Student: The target is a secondary thiamine-phosphate synthase enzyme from Euryarchaeota: MEIEIKTNKRVELIDMTDKAQKIVDIDSGVLIAFCTHTTAGVYINENESGLREDVLTVLDQLVPQQSYRHNRIDNNADSHLKAILVGNSAVIPVENGRLQLGTWQRLFFCEFDGPRQRTLCFKVIPC

The starting binder is a nanobody: QVQLQESGGGLVQAGGSLRLSCAASGNLSSFYLTGWYRQAPGKERELVAGIDNDGYTYYADSVKGRFTISRDNAKNTVYLQMNSLKPEDTAVYYCAVVEDDPDSPGLKRYYWGQGTQVTVSS

The two are predicted to dock like this:
Amino acid sequence: MEIEIKTNKRVELIDMTDKAQKIVDIDSGVLIAFCTHTTAGVYINENESGLREDVLTVLDQLVPQQSYRHNRIDNNADSHLKAILVGNSAVIPVENGRLQLGTWQRLFFCEFDGPRQRTLCFKVIPC
Amino acid sequence: QVQLQESGGGLVQAGGSLRLSCAASGNLSSFYLTGWYRQAPGKERELVAGIDNDGYTYYADSVKGRFTISRDNAKNTVYLQMNSLKPEDTAVYYCAVVEDDPDSPGLKRYYWGQGTQVTVSS
Repeated sequence: MEIEIKTNKRVELIDMTDKAQKIVDIDSGVLIAFCTHTTAGVYINENESGLREDVLTVLDQLVPQQSYRHNRIDNNADSHLKAILVGNSAVIPVENGRLQLGTWQRLFFCEFDGPRQRTLCFKVIPC
Repeated sequence: QVQLQESGGGLVQAGGSLRLSCAASGNLSSFYLTGWYRQAPGKERELVAGIDNDGYTYYADSVKGRFTISRDNAKNTVYLQMNSLKPEDTAVYYCAVVEDDPDSPGLKRYYWGQGTQVTVSS
């Protein structure tokens, strides 16, 4: 199952939790979220505005603007590196038809090279 | 109660296109998910494409890049544009709307159309 996402900014964090819950059609099992893009990623944490800003600030410190070798091709090396740092997948248990997230856990899709048309892939595995 | 009526099915050669339509008696934009399911002989019914109340679209991996779902809220109609059709797409296609069961959180309530046959010949 894929969800189509239109991003509107170069860098954007999108809470996909409610969308992921919509495609859960099993009582018990696992949901896998997988980003198929090399300049976007996923993570699970709190949806709090200060924390979202801190995530982006720390990523900018870890991946500063500079002359990366990949920039000879696409001028987006920073976007690739940020995507590598956050990762491309998440795994969430399902019980009683519900994603077993903690009270403060949200599934984020991270755009690092937008605006773009993106997809987020899901597998729902009964077990 | 939601009434759903499919149209646009038929016989088509591989590589061809069809457009399915589903007219609803209710307001489609308020449902949790509206979309198309299919059932091939000997297989379970599967979600092919959906569109939710926020306008996000959902696609089965097998139809990625070939099928496009759209919704006309003024006409309460959902469409499935099917391009580059394959023999494996042969199935009965059902329009469906899905809502949360208000009495059982985490469970879903489904409303189904009667189905329309799509047959793709090689």

Where do they meet?

Tutor: At the target's N-terminal strand, Met1 to Ile5, and a nearby helix carrying Lys19, Lys22 and Ile23. The nanobody's CDR2 makes most of the contacts. Numbering is sequential along each chain, with no antibody scheme. Every structure and binding effect here is a computer prediction, not a measurement.

Student: Each variant builds on the template, the best design so far. In CDR1, Tyr32 rests against target Lys22 and hydrogen-bonds to the backbone there and at Gln21. What does Y32K do?

Tutor: The modelled interaction gets much weaker, with no reliable pose. A positive charge beside target Lys22 is probably repelled.

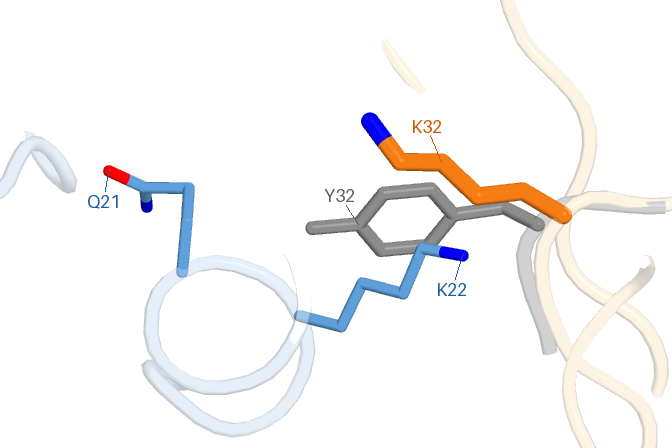
Y32K overlaid on the template's pose near target Gln21 and Lys22, with the old side chain gray, the new one orange and target residues blue. These views use one predicted model apiece and draw its polar contacts as dashes; some don't hold up in repeat predictions, and the text doesn't count them.

Student: Tyr58 in CDR2 lies against target Ile3 and Ile23. How does Y58F fare?

Tutor: Predicted binding is essentially unchanged, so the template stays. Phenylalanine touches both isoleucines too, suggesting the hydroxyl is dispensable.

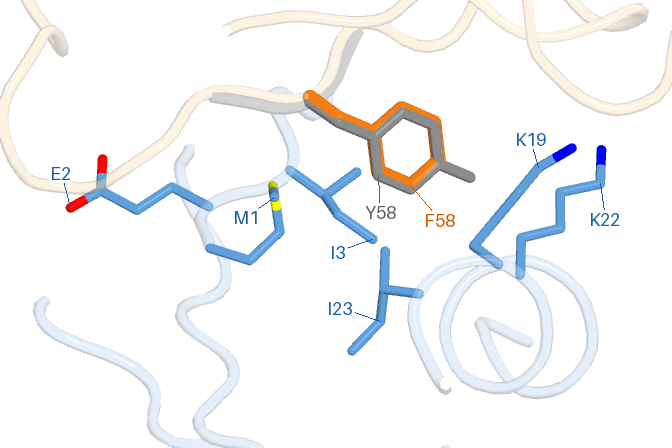
Y58F near target Ile3 and Ile23.

Student: Its neighbor Tyr59 pairs backbone to backbone with target Glu2 and leans on Glu4. What about Y59K?

Tutor: The modelled interaction gets stronger, and this becomes the template. Lys59 keeps the pairing and adds a salt bridge to target Glu4, which likely outweighs Tyr32 losing its bonds to the target backbone.

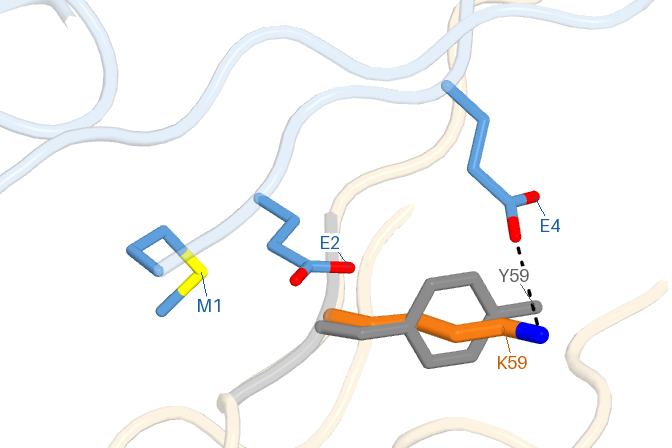
Y59K beside target Glu2 and Glu4.

Student: In CDR2, Asp54 forms a salt bridge with target Lys19, Thr57 hydrogen-bonds to Glu4, and Lys59 bridges to that same glutamate. What happens with D54Y/T57K/K59N?

Tutor: No dependable pose emerges, and the modelled interaction is far weaker. Removing both salt bridges could explain it, though no single mutation can be blamed.

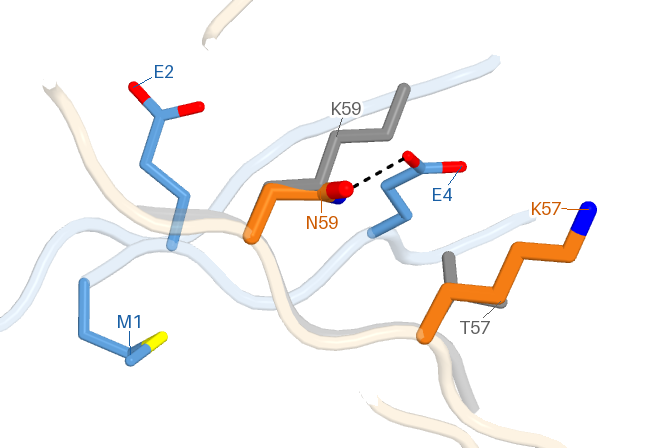
K59N and T57K near target Glu2 and Glu4.

Student: Asn53 in CDR2 hydrogen-bonds to target Lys22. And N53E?

Tutor: It strengthens the modelled interaction and is carried forward. The hydrogen bond becomes a salt bridge, so target Lys22 appears to prefer a charged partner.

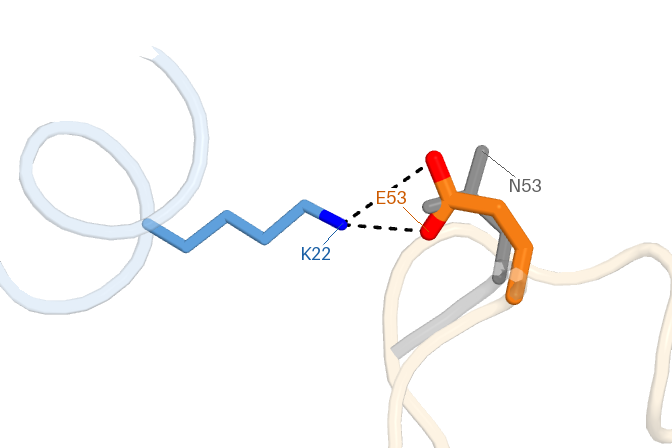
N53E beside target Lys22.

Student: Val98 in CDR3 has no lasting contact with the target. What comes of V98I?

Tutor: The modelled interaction holds about level, and Val98 stays. Isoleucine makes no lasting contact either. The binder's Lys108 loses a bond to the backbone of target Lys22, apparently at little cost.

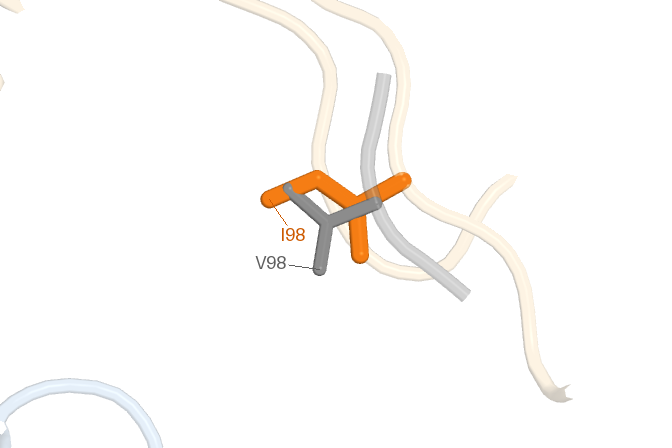
V98I, with no target residue close enough to be drawn.

Student: Tyr58 now touches target Lys22 as well as Ile3 and Ile23. How about Y58T?

Tutor: The modelled interaction weakens sharply, and the pose becomes uncertain. Threonine is probably too small to cover the greasy patch that either aromatic ring reaches.

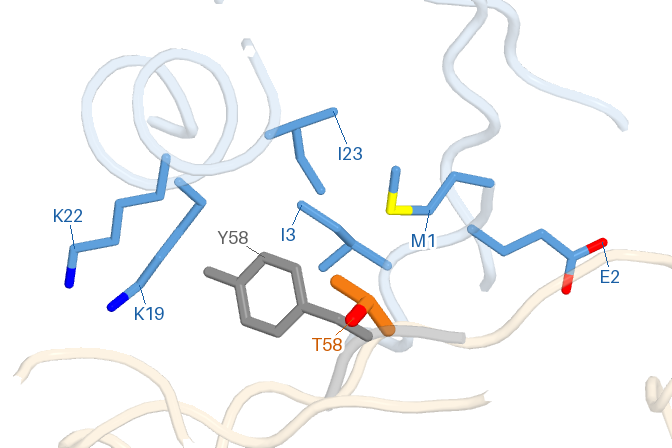
Y58T near target Ile3, Lys22 and Ile23.

Student: Glu53 has its salt bridge to target Lys22. What does E53Q give?

Tutor: A weaker modelled interaction, so Glu53 stays. Glutamine makes only a hydrogen bond, and binder Lys108 loses its bond to that lysine's backbone. Since the two side chains are similar in size, charge is the likely difference.

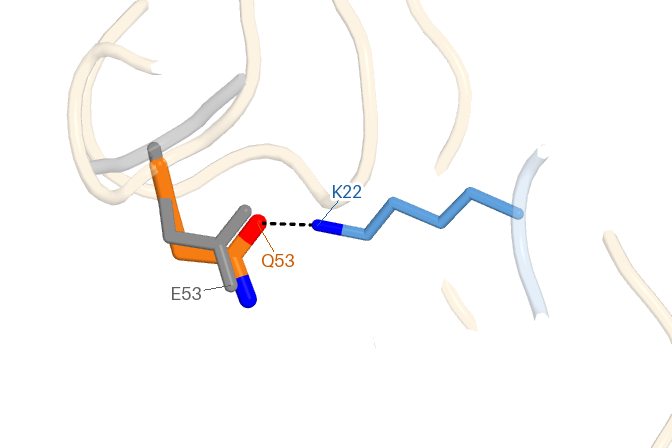
E53Q beside target Lys22.

Student: Tyr32 contacts target Lys22, Asp52 in CDR2 bridges to Lys19 and Lys22, and Tyr58 covers the isoleucine patch. What about Y32L/D52G/Y58W?

Tutor: Together they leave the modelled interaction much weaker, without a trustworthy pose. Glycine gives up the salt bridges and tryptophan may crowd the patch, but their effects cannot be separated.

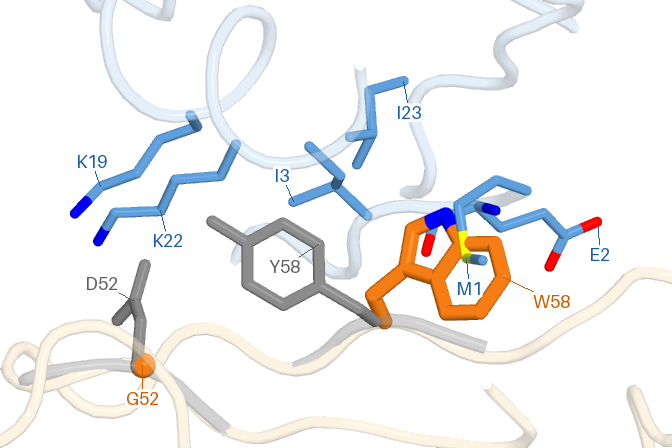
Y58W and D52G overlaid on the template's pose near target Ile3, Lys19, Lys22 and Ile23.

Student: Take Tyr58 alone, against target Ile3, Lys22 and Ile23. How does Y58R do?

Tutor: The modelled interaction is far weaker, and no convincing pose is found. Arginine would put a positive charge on a hydrophobic patch flanked by lysines, presumably a double penalty.

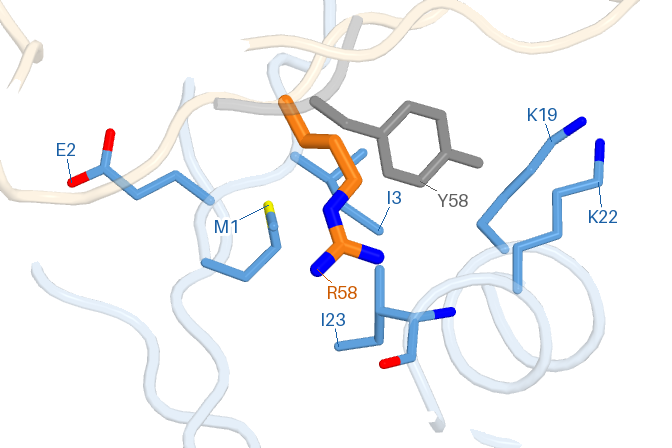
Y58R overlaid on the template's pose near target Ile3, Lys19, Lys22 and Ile23.

Student: Asp52 touches and forms salt bridges with target Lys19 and Lys22. What is the effect of D52E?

Tutor: It greatly weakens the modelled interaction, leaving no reliable pose. The charge is the same, so the extra methylene may misplace the carboxylate in a tight spot.

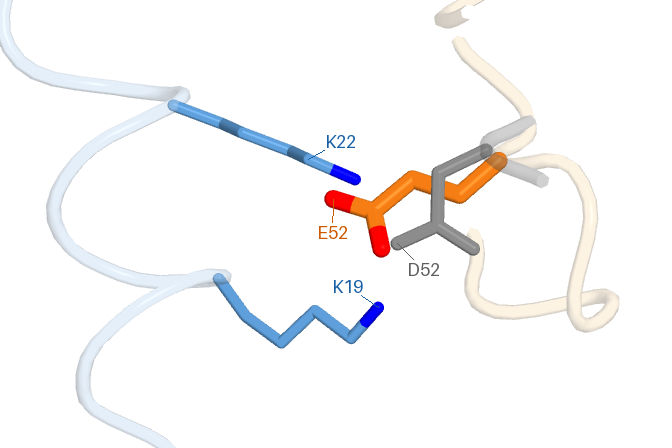
D52E overlaid on the template's pose near target Lys19 and Lys22.

Student: Tyr32 rests on target Lys22, Asp54 bridges to Lys19, and the backbone of CDR3's Pro105 hydrogen-bonds to target Arg98. And Y32F/D54Y/P105S?

Tutor: A much weaker modelled interaction results, with the pose in doubt. Both variants containing D54Y fare badly, which makes the lost salt bridge a suspect, but neither isolates it.

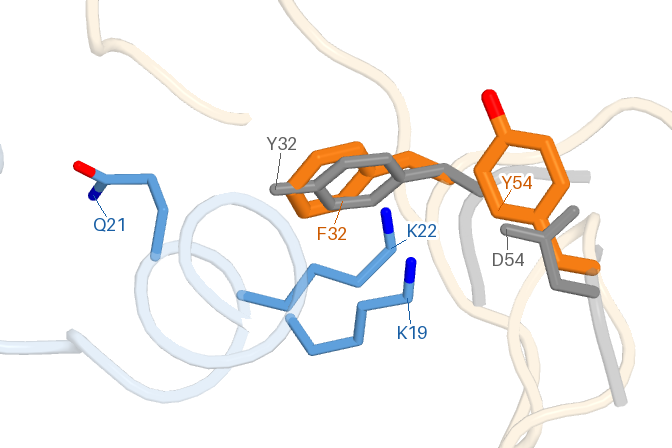
Y32F and D54Y near target Lys19, Gln21 and Lys22.

Student: Lys59 pairs with the backbone of target Glu2 and bridges to Glu4. What does K59H do?

Tutor: The modelled interaction gets weaker, so Lys59 stays. The pairing survives, but the salt bridge goes, as does binder Lys108's bond to target Lys22. Histidine is shorter and mostly neutral, so like tyrosine it probably offers the glutamate less.

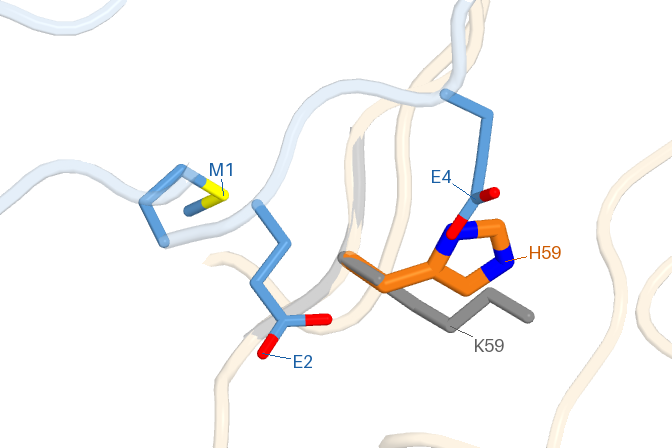
K59H beside target Glu2 and Glu4.

Student: Tyr32 lies on target Lys22 and bonds to it through its own backbone. Thr57 has backbone and side-chain bonds to target Glu4, while Arg109 in CDR3 has no steady contact. What about Y32S/T57R/R109K?

Tutor: This combination makes the modelled interaction stronger and becomes the template. Ser32 keeps the backbone bond and adds another hydrogen bond to target Lys22, though Asp52 loses its bridge to that lysine. Arg57 keeps the backbone pairing and lies against target Glu4 without a salt bridge. Lys109 stays out of steady contact. The serine's bond or the arginine's packing may help, but the credit cannot be divided.

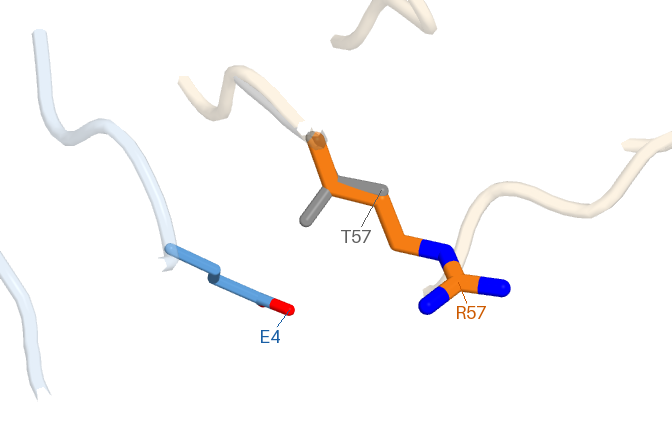
T57R beside target Glu4.

Student: On this template, Tyr58 touches target Ile3, Lys19, Lys22 and Ile23. How does Y58R fare here?

Tutor: Again the modelled interaction is much weaker, with no dependable pose. The changes nearby evidently do not make this patch suit a cation.

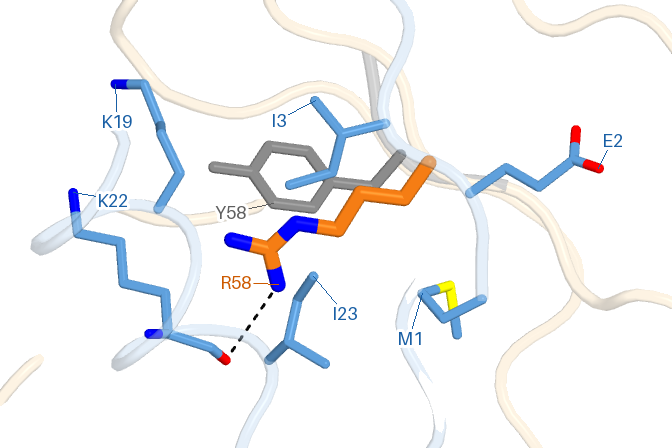
Y58R near target Ile3, Lys19, Lys22 and Ile23.

Student: Tyr56 in CDR2 nestles against target Ile3, Ile5, Met16 and Lys19. What happens with Y56K?

Tutor: The modelled interaction weakens drastically, and no pose can be trusted. Lysine likely covers this largely nonpolar surface poorly while bringing a like charge near target Lys19.

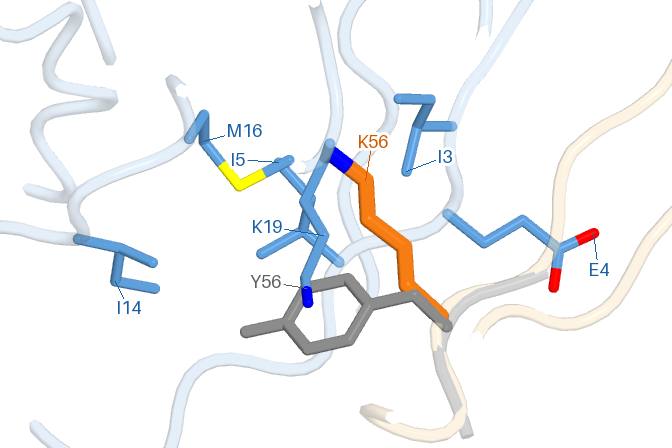
Y56K overlaid on the template's pose near target Ile3, Ile5, Met16 and Lys19.

Student: Glu53 still bridges to target Lys22. What about E53N?

Tutor: Restoring asparagine makes the modelled interaction weaker. It manages only a hydrogen bond, and binder Lys108 no longer rests against target Lys22, although Asp52 regains its bridge there. As with glutamine, the missing charge is the probable cause.

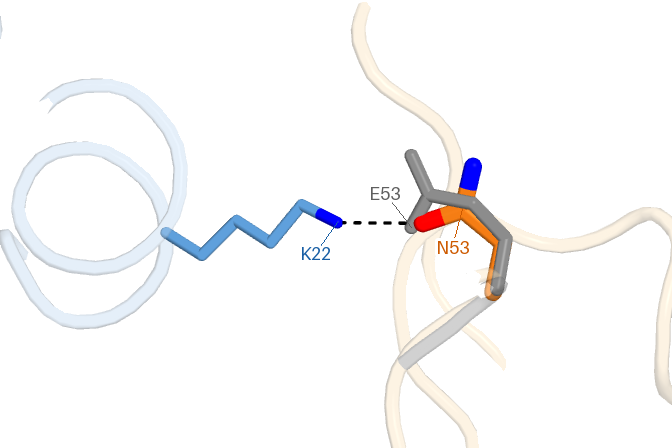
E53N beside target Lys22.

Student: Which design comes out best overall?

Tutor: The one carrying Y32S/N53E/T57R/Y59K/R109K. Its modelled interaction is much stronger than at the start, and its interface is predicted with confidence: QVQLQESGGGLVQAGGSLRLSCAASGNLSSFSLTGWYRQAPGKERELVAGIDEDGYRYKADSVKGRFTISRDNAKNTVYLQMNSLKPEDTAVYYCAVVEDDPDSPGLKKYYWGQGTQVTVSS

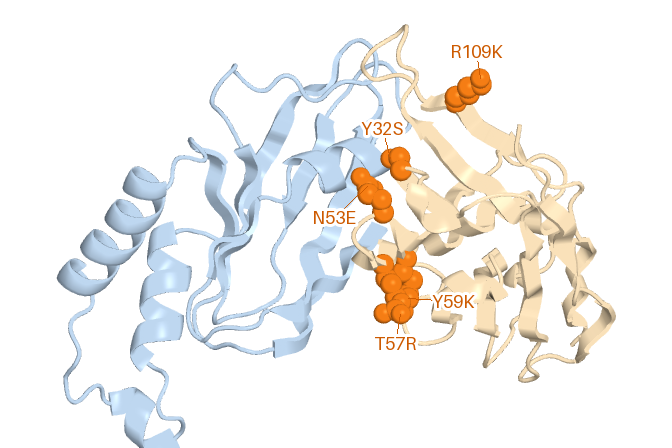
The final complex, with the target pale blue, the binder pale orange and side chains that differ from the start as orange spheres.

Student: So what does this target want from a binder?

Tutor: The predictions favor matching charges around an aromatic center. Facing the target's helix, binder Asp52 and Asp54 meet Lys19, and Glu53 meets Lys22. Position 52 prefers aspartate to the longer glutamate, and 53 prefers an acid to an amide.

In the center, they favor tyrosine at binder position 56 and tyrosine or phenylalanine at 58, together covering target Ile3, Ile5, Met16 and Ile23. Along the target's acidic strand, binder positions 57 and 59 pair with the backbone, and lysine at 59 reaches Glu4. Ser32 and Arg57 fit, though they are favored only as part of a combination. The framework's Leu47, Asp61 and Lys64, and CDR3's Lys108, also make contacts but are untested.

The predictions argue against positive charges at binder positions 32, 56 and 58, close to the target's lysines, against shrinking position 58 to threonine, and against neutral replacements for Glu53 or Lys59.